Engineer: One glutamate stands out on the target, the endoribonuclease HigB: an acidic side chain on a helix, with mostly greasy neighbours. HigB is the toxin of a bacterial toxin-antitoxin pair. Here is its sequence: MIESFRNKALKRYWTKGDEKGLRADWRLRIKIILDAIEVAHSPEELDIIGFGFHALTGDKNGRYAITVSRNWRITFGWHNSDAIDLDLEDYHGK
The binder is a nanobody, and this is the first parent: QVQLQESGGGLVQPGGSLRLSCAASGTTLSNRFLGWYRQAPGKERELVASITPKDLTGYAESVEGRFTISRDNVKNTLYLQMNSLKPEDTAMYYCRDQRSNSWGQGTQVTVSS

Predicted starting complex, target first:
């Protein structure tokens, strides 16, 4: 389950249904990603075609990323069966 | 214990079609992340089709437009419809449940004239 957020627009969307803080062209994609994260029991279940799922390294070790757009990712940590500290990050240097 | 059993493979001519089935026991396939993989001799297994709990499907570029993954929650069965088969589709095909990390035994698909 999704337990916590770093990004306020993701939090408003998920907890209140308020998608105004999300770019209109990303809303369907973000919904798809969050719905999948909610039901996954481990991050490895999210390694599916089209997600660009991967573990992060360095100072973000223990976090994962899923592609929203060419340069943007949803990132998150994992604790037990819960996704934590979901964020929306600009990712250059793919 | 989760058990997966593939069937429906066989010998087919180029341009032909096959439908693979993956019957599951010991779990339900509803609400699961599932995939079809294939492995040609001497090659690594590759993911060719995936389906999410909400029925979002994805396909490897090499099979997109020719293969269709689907799930029947009543029969507890995952399917792969393969159309316009090519010799390069020749491989052992496996289904996988990502939660249990379970694999079936595989079913052979051979495409040759």
């Amino acid at each position: 389950m999704i337990e916590s957020f770093r990004n306020k627009a993701l939090k408003r969307y998920w907890t209140k249904g308020d998608e105004k803080g999300l770019r209109a062209d990303w809303r369907l994609r973000i919904k798809i990603i969050l719905d999948a994260i909610e039901v996954a029991h481990s991050p490895e279940e999210l390694d599916i075609i089209g997600f660009g799922f991967h573990a992060l390294t360095g100072d973000k070790n223990g976090r994962y990323a899923i592609t929203v757009s060419r340069n943007w990712r949803i990132t998150f940590g994992w604790h037990n069966s819960d996704a934590i500290d979901l964020d929306l990050e600009d990712y250059h240097g793919k | 214990q989760v058990q997966l059993q593939e069937s429906g493979g066989g010998l087919v001519q180029p341009g032909g079609s096959l439908r693979l089935s993956c019957a599951a026991s010991g779990t339900t396939l509803s609400n699961r992340f599932l995939g079809w993989y294939r492995q040609a001799p001497g090659k690594e297994r590759e993911l060719v089709a995936s389906i999410t709990p909400k029925d979002l499907t994805g396909y490897a570029e090499s099979v997109e437009g020719r293969f269709t993954i689907s799930r029947d929650n009543v029969k507890n069965t995952l399917y792969l419809q393969m159309n316009s088969l090519k010799p390069e589709d020749t491989a052992m095909y496996y289904c996988r449940d990502q939660r249990s990390n379970s694999w079936g035994q595989g079913t052979q698909v051979t495409v040759s004239s």
Numbers simply count along each chain, not by an antibody scheme. What should I know before we begin?

Analyst: That glutamate is Glu45. Around it the target offers Ala36, Val39, Leu46, Ile48 and Ile49, with Asp35 and Ile32 further along. Every verdict on binding I give is a computer's prediction, and the structures are modelled too; nothing has been measured, so real binding remains unknown. Each round tests one mutation on the current parent.

Engineer: Start in CDR1 with p.Phe33Trp, one aromatic for a larger one. What happens to binding?

Analyst: Sharply reduced binding is predicted, so the parent stays. In the parent, Phe33 nestles against the target's Ala36, Val39, Ala40, Glu45 and Leu46. With Trp33 the model finds no placement it trusts, so there are no new contacts to read. A plausible inference is size: the space that holds phenylalanine may not admit the bulkier tryptophan.

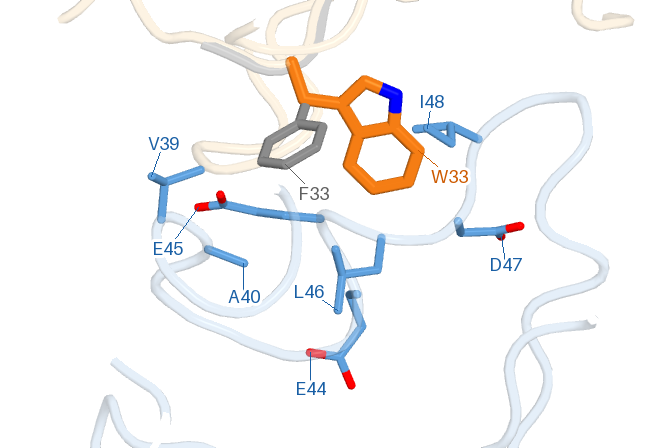
Close-up of p.Phe33Trp laid onto the parent's pose, with the old side chain gray, the new one orange, and the target's Val39, Ala40, Glu44, Glu45, Leu46, Asp47 and Ile48 blue. Throughout, dashed lines are the polar contacts of just the one model drawn; only those that persist from model to model count as bonds in the text.

Engineer: Next is p.Thr52Lys in CDR2, on the same parent. A verdict on its effect?

Analyst: Decline, and a large one by prediction; the parent is unchanged. Thr52 only grazes the target's Ile48, so little direct contact was at stake. The lysine variant gets no reliable pose. Perhaps a long, charged side chain is poorly suited to a spot beside a greasy isoleucine.

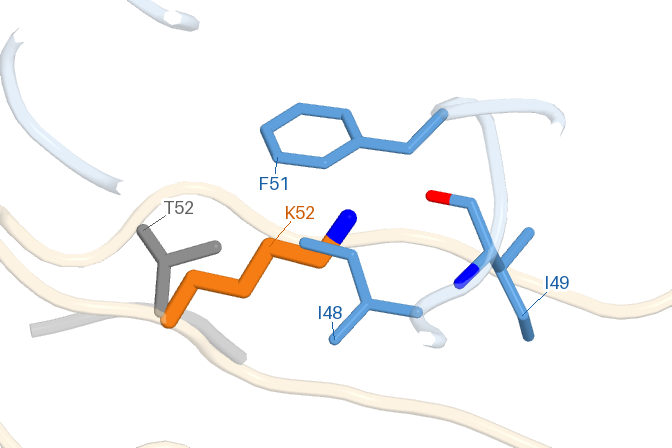
Close-up of p.Thr52Lys laid onto the parent's pose, with the target's Ile48, Ile49 and Phe51.

Engineer: One position along, p.Pro53Gln. Is it a gain-of-affinity mutation?

Analyst: No, the prediction is a large loss of affinity, and the parent is kept. Pro53 rests against the target's Val39. Once glutamine replaces it, the model cannot place the complex with confidence. Proline is compact and nonpolar while glutamine is longer and polar, which may explain the poorer match to valine.

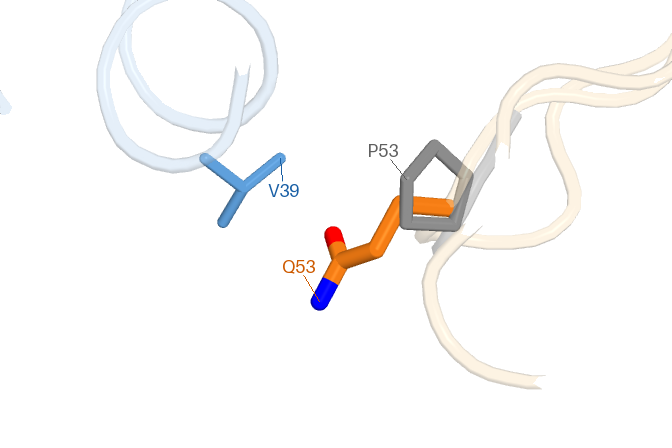
Close-up of p.Pro53Gln laid onto the parent's pose, with the target's Val39.

Engineer: Now CDR3, and p.Arg99Asn. Does it favour or disfavour binding?

Analyst: It strongly disfavours binding, according to the predictions, and is not carried forward. Arg99 does several jobs in the parent: its side chain hydrogen-bonds to the backbone of Val39 and to His41, lies against His41 and Glu45, and forms a salt bridge with Glu45. No dependable pose emerges for Asn99. Asparagine is shorter and uncharged, so it cannot supply that salt bridge, a likely part of the loss.

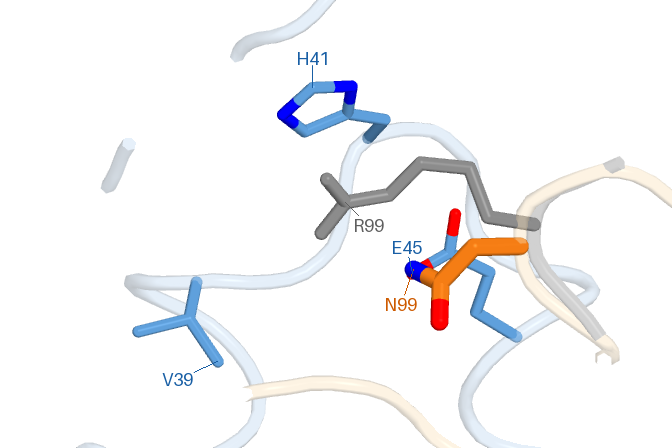
Close-up of p.Arg99Asn laid onto the parent's pose, with the target's Val39, His41 and Glu45.

Engineer: Back to CDR2 for p.Lys54Tyr. True or false: it would cost the binder some of its binding?

Analyst: True, with a large loss predicted, so Lys54 stays in the parent. There it sits against the target's Asp35, positive beside negative. The tyrosine version has no pose worth reading. Tyrosine brings an aromatic ring but no positive charge, and losing that charge opposite an aspartate is a reasonable inference for the drop.

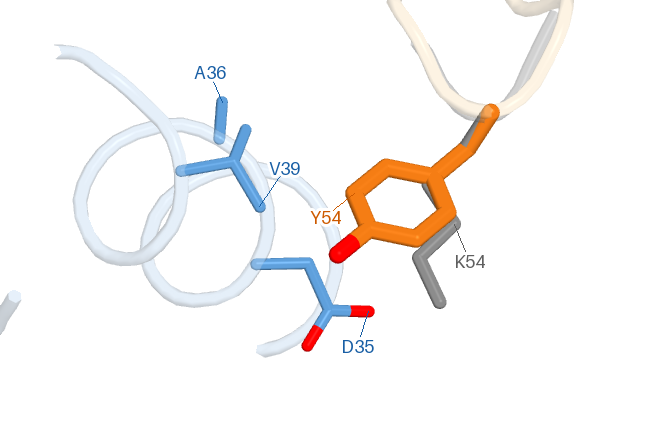
Close-up of p.Lys54Tyr laid onto the parent's pose, with the target's Asp35, Ala36 and Val39.

Engineer: Return to the CDR3 arginine, this time as p.Arg99Thr. What is the consequence?

Analyst: Much reduced binding, as modelled, and the parent holds. The arginine's bonds to Val39's backbone and His41, and its salt bridge with Glu45, are again what is at stake. The model offers no firm arrangement for Thr99. Threonine is small and neutral; like asparagine, it cannot pair its charge with the glutamate.

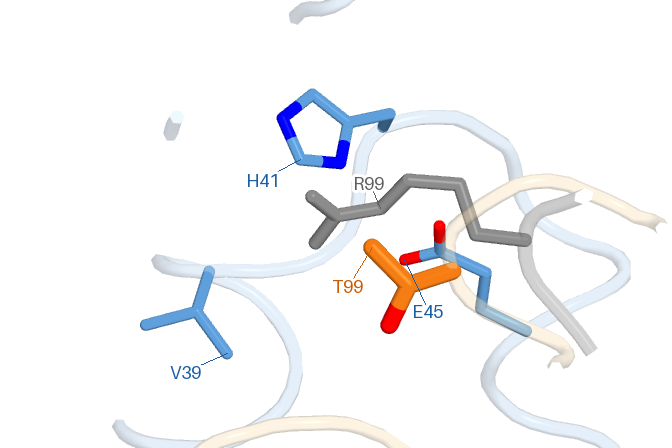
Close-up of p.Arg99Thr, with the target's Val39, His41 and Glu45.

Engineer: At the end of CDR2, take p.Tyr59Trp. One word again?

Analyst: Decline: a clear predicted loss, though not among the largest, and the parent is retained. Tyr59 has only a marginal touch on the target's Ile49. The tryptophan variant yields no pose to rely on. Added bulk at this edge may be unwelcome, but so slight a contact cannot settle the matter.

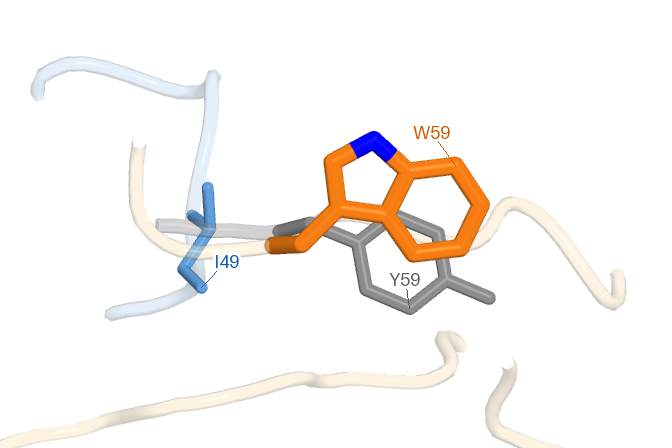
Close-up of p.Tyr59Trp laid onto the parent's pose, with the target's Ile49.

Engineer: In CDR1, p.Asn31His changes a residue near Phe33. Does affinity go up?

Analyst: No, it is predicted to fall a long way, and Asn31 remains. This residue has no steady contact with the target in the parent, and the histidine variant cannot be placed confidently. The contacts therefore offer no explanation. A position can matter in the predictions without visibly touching the target.

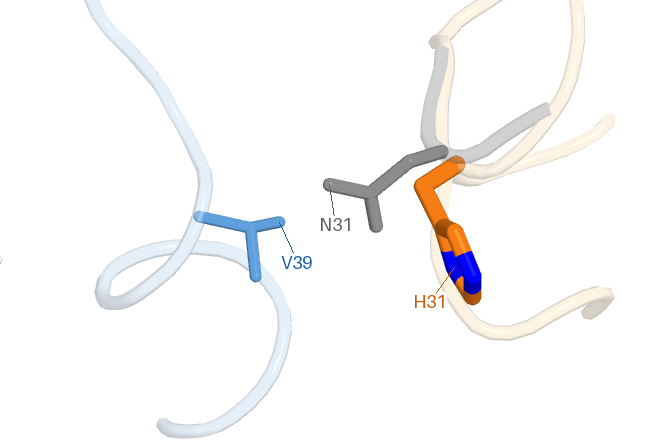
Close-up of p.Asn31His laid onto the parent's pose, with the target's Val39.

Engineer: And p.Gly58Ser, a tiny change in CDR2? Favourable or not?

Analyst: Unfavourable, by a large predicted margin; the glycine is kept. Gly58 makes only glancing contact with the target's Ile49. Ser58 leaves the model without a convincing pose. Serine adds a small polar side chain where there was none, yet the contacts don't show why that should cost so much.

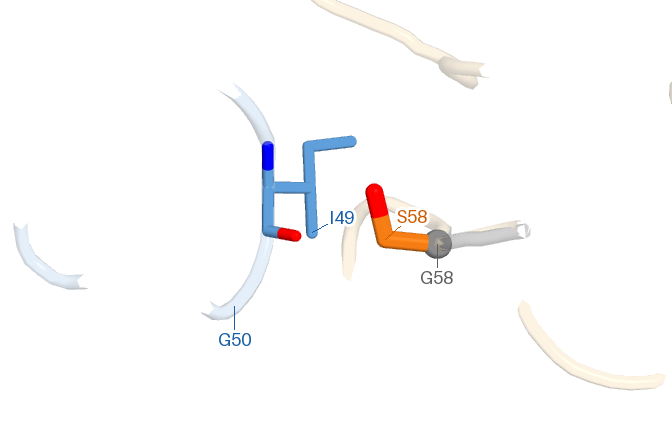
Close-up of p.Gly58Ser laid onto the parent's pose, with the target's Ile49 and Gly50.

Engineer: Pro53 again, now as p.Pro53Thr. Would that cost the binder some binding?

Analyst: Yes, a great deal, if the prediction holds, and proline stays. The contact in question is still the one with the target's Val39. No trustworthy pose comes back for Thr53. Threonine is closer to proline in size than glutamine is, but it is also polar, which may not suit the valine.

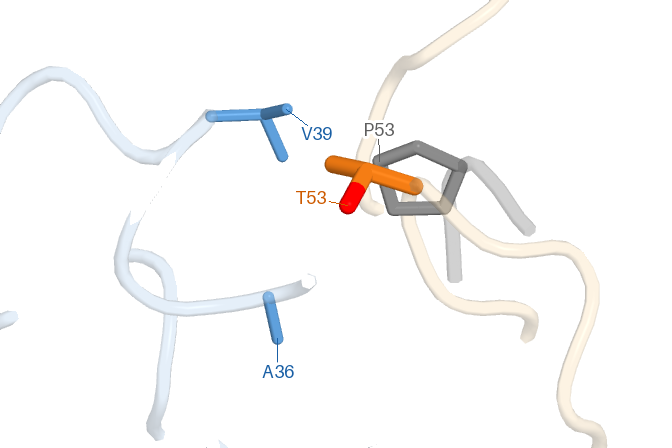
Close-up of p.Pro53Thr laid onto the parent's pose, with the target's Ala36 and Val39.

Engineer: Then p.Pro53Leu tests a greasy side chain at the same place. What is the result?

Analyst: Greatly reduced binding is expected, and the parent does not move. Leucine is nonpolar, as Val39 might seem to prefer, yet the model still has no confident placement. So greasiness alone doesn't rescue this position. Leucine is bulkier than proline, and the inference that fits all three replacements is a preference for something both compact and nonpolar.

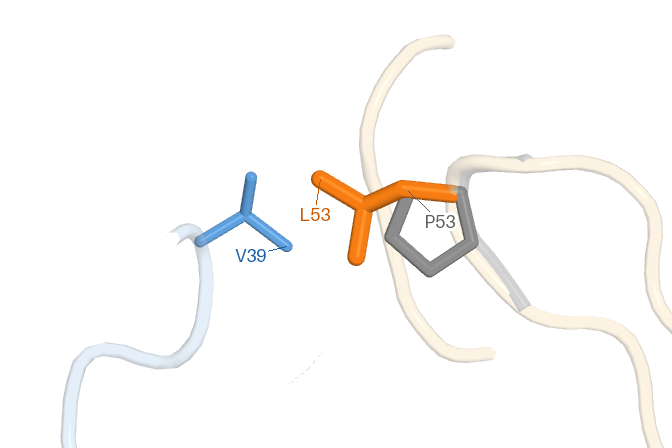
Close-up of p.Pro53Leu laid onto the parent's pose, with the target's Val39.

Engineer: Phe33 could also be made smaller. How does p.Phe33Leu fare?

Analyst: Decline. The predicted loss is plain, but less severe than with tryptophan, and Phe33 is kept. Leucine is greasy but lacks the aromatic ring that meets the target's Ala36, Val39, Ala40, Glu45 and Leu46. Its pose is too uncertain to show which of those contacts survive. Together, the two mutations hint that phenylalanine's size and flat ring suit this patch.

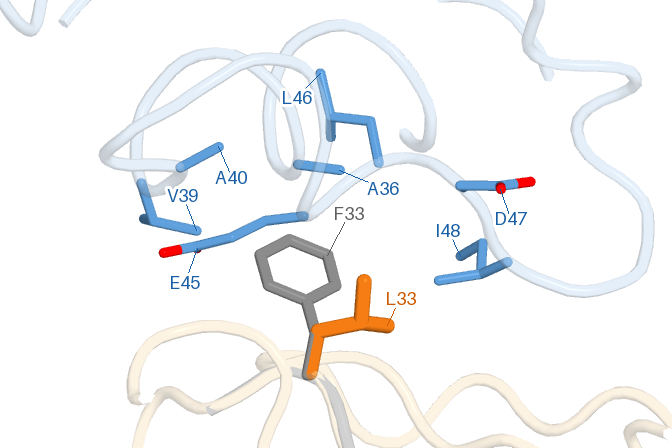
Close-up of p.Phe33Leu laid onto the parent's pose, with the target's Ala36, Val39, Ala40, Glu45, Leu46, Asp47 and Ile48.

Engineer: What about removing the Arg99 side chain altogether, with p.Arg99Gly? Is affinity gained?

Analyst: No, affinity is predicted to drop clearly, and arginine remains. Glycine has no side chain to bond to Val39's backbone or His41, or to pair with Glu45. The model does not commit to a pose. The loss is nonetheless rated less severe than for asparagine or threonine, and the contacts don't explain that ordering.

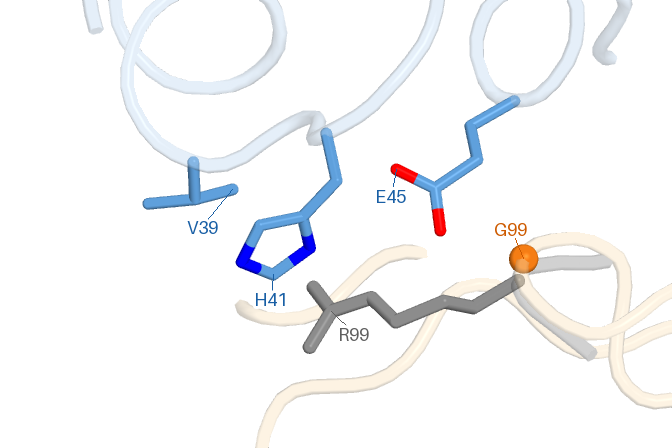
Close-up of p.Arg99Gly, with the target's Val39, His41 and Glu45.

Engineer: In CDR2, p.Leu56Arg swaps a greasy side chain for a charged one. For or against binding?

Analyst: Strongly against it, in the computed ranking, so Leu56 stays. In the parent it lies against the target's Ile32, greasy on greasy. With Arg56 the pose can't be trusted. A positive charge is probably a poor substitute for leucine beside an isoleucine.

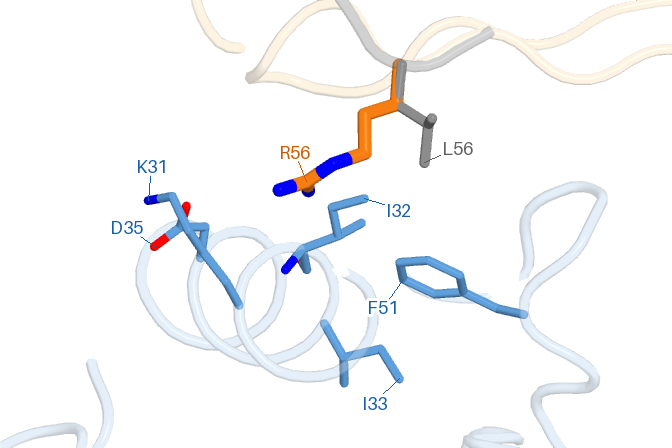
Close-up of p.Leu56Arg laid onto the parent's pose, with the target's Lys31, Ile32, Ile33, Asp35 and Phe51.

Engineer: Here is the gentlest swap so far at the arginine: p.Arg99Lys keeps the positive charge. True or false: binding suffers?

Analyst: True, and heavily, by prediction; the parent is still the starting design. Lysine could in principle face Glu45 with the right charge, but the model gives no secure pose in which it does. Charge alone therefore looks insufficient. Arginine's larger charged group, which serves Val39's backbone, His41 and Glu45 together, may be what matters.

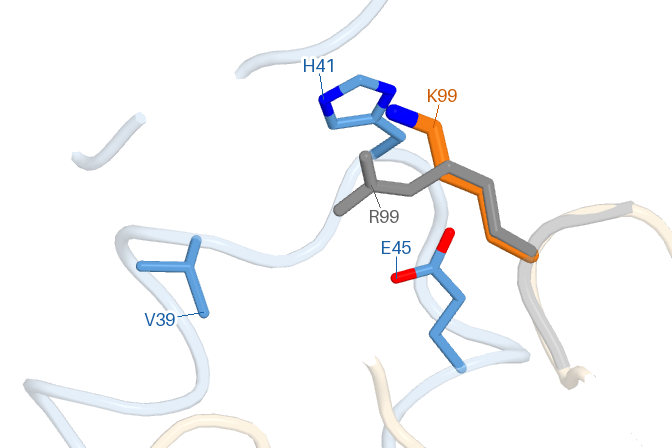
Close-up of p.Arg99Lys laid onto the parent's pose, with the target's Val39, His41 and Glu45.

Engineer: Tyr59 once more, now cut down by p.Tyr59Ala. What does that do to binding?

Analyst: Strongly enhanced binding is predicted, and p.Tyr59Ala enters the parent. Ala59 still just brushes the target's Ile49, much as tyrosine did, while the binder's Ser50 now also rests against Ile48. That is a modest change for so large a predicted gain. With tryptophan worse and alanine better, a small side chain seems to suit this edge, though the contacts don't fully show why.

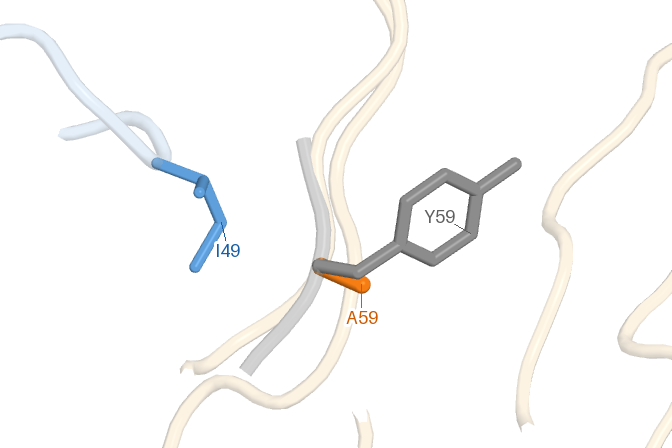
Close-up of p.Tyr59Ala, with the target's Ile49.

Engineer: On this new parent, consider p.Gln98Ala in CDR3, next to the arginine. One word?

Analyst: Improvement: a plain predicted gain, so this mutation joins p.Tyr59Ala in the parent. Gln98's side chain hydrogen-bonds to the backbone of Glu45 and lies against that residue. Ala98 gives up the bond but keeps the packing. Perhaps the polar side chain gained little overall from its bond; the contacts alone don't prove it.

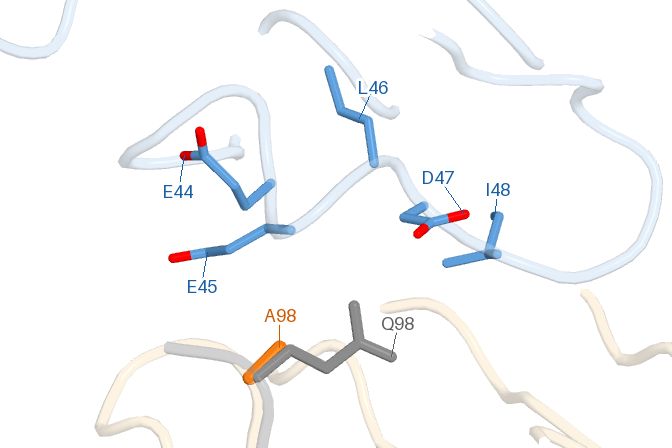
Close-up of p.Gln98Ala, with the target's Glu44, Glu45, Leu46, Asp47 and Ile48.

Engineer: With both changes in place, p.Arg99Thr can be asked again. Does it raise affinity now?

Analyst: No, a large loss is predicted again, and arginine is kept. This time the modelled contacts can be read. Thr99 hydrogen-bonds to Glu45, but the salt bridge and the bonds to His41 and Val39's backbone are gone. Phe33 and Thr52 each pick up packing on Ile48, which evidently doesn't compensate. The missing charge is a likely contributor.

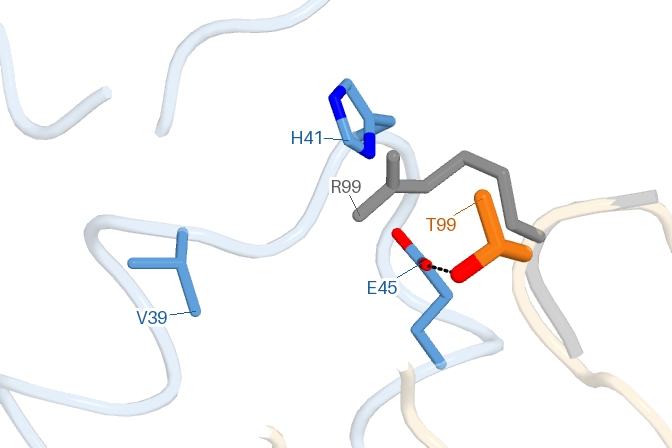
Close-up of p.Arg99Thr in the newer parent, with the target's Val39, His41 and Glu45.

Engineer: So which design finishes on top?

Analyst: The parent carrying p.Tyr59Ala and p.Gln98Ala, predicted to bind far better than the starting design, with a confidently modelled interface: QVQLQESGGGLVQPGGSLRLSCAASGTTLSNRFLGWYRQAPGKERELVASITPKDLTGAAESVEGRFTISRDNVKNTLYLQMNSLKPEDTAMYYCRDARSNSWGQGTQVTVSS

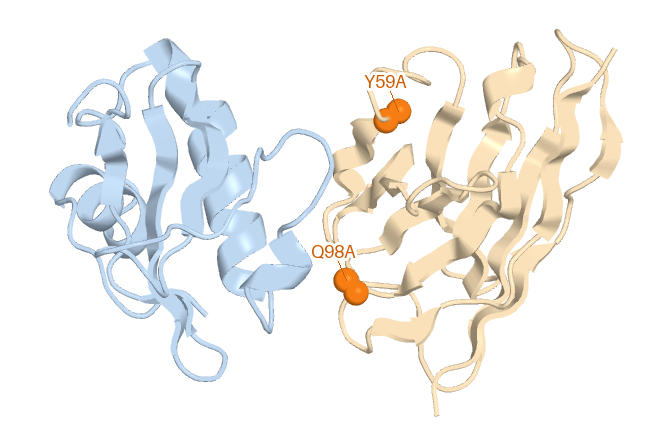
The whole final complex, with the target pale blue, the binder pale orange, and the side chains that differ from the start shown as orange spheres.

Engineer: What, then, does this target want from a binder?

Analyst: The predictions favour an arginine at position 99, where it reaches Glu45, His41 and Val39's backbone together; asparagine, threonine, glycine and even lysine all fall short. They favour phenylalanine at 33 against the greasy patch beside Glu45, neither enlarged to tryptophan nor reduced to leucine. Proline at 53 suits Val39 better than glutamine, threonine or leucine does.

Two positions rest on a single test each. Lys54 faces Asp35, and in the final model forms a salt bridge with it despite the target's Lys31 close by; tyrosine is disfavoured. Leu56 meets Ile32, and arginine is disfavoured there.

At the edges, small side chains do well: alanine is preferred to tyrosine at 59, where tryptophan is worse, and to glutamine at 98. That isn't a rule for every edge, since changes at Asn31, Thr52 and Gly58 are all predicted to be costly despite little or no contact. Leu47 and Ser50 also touch Ile48 and Ile49, but no round tests them. What the predictions advise, then, is to keep the arginine and the fitted greasy contacts, avoid adding bulk at 59 or charge at 52 and 56, and not assume that a residue is free to change because it barely meets the target.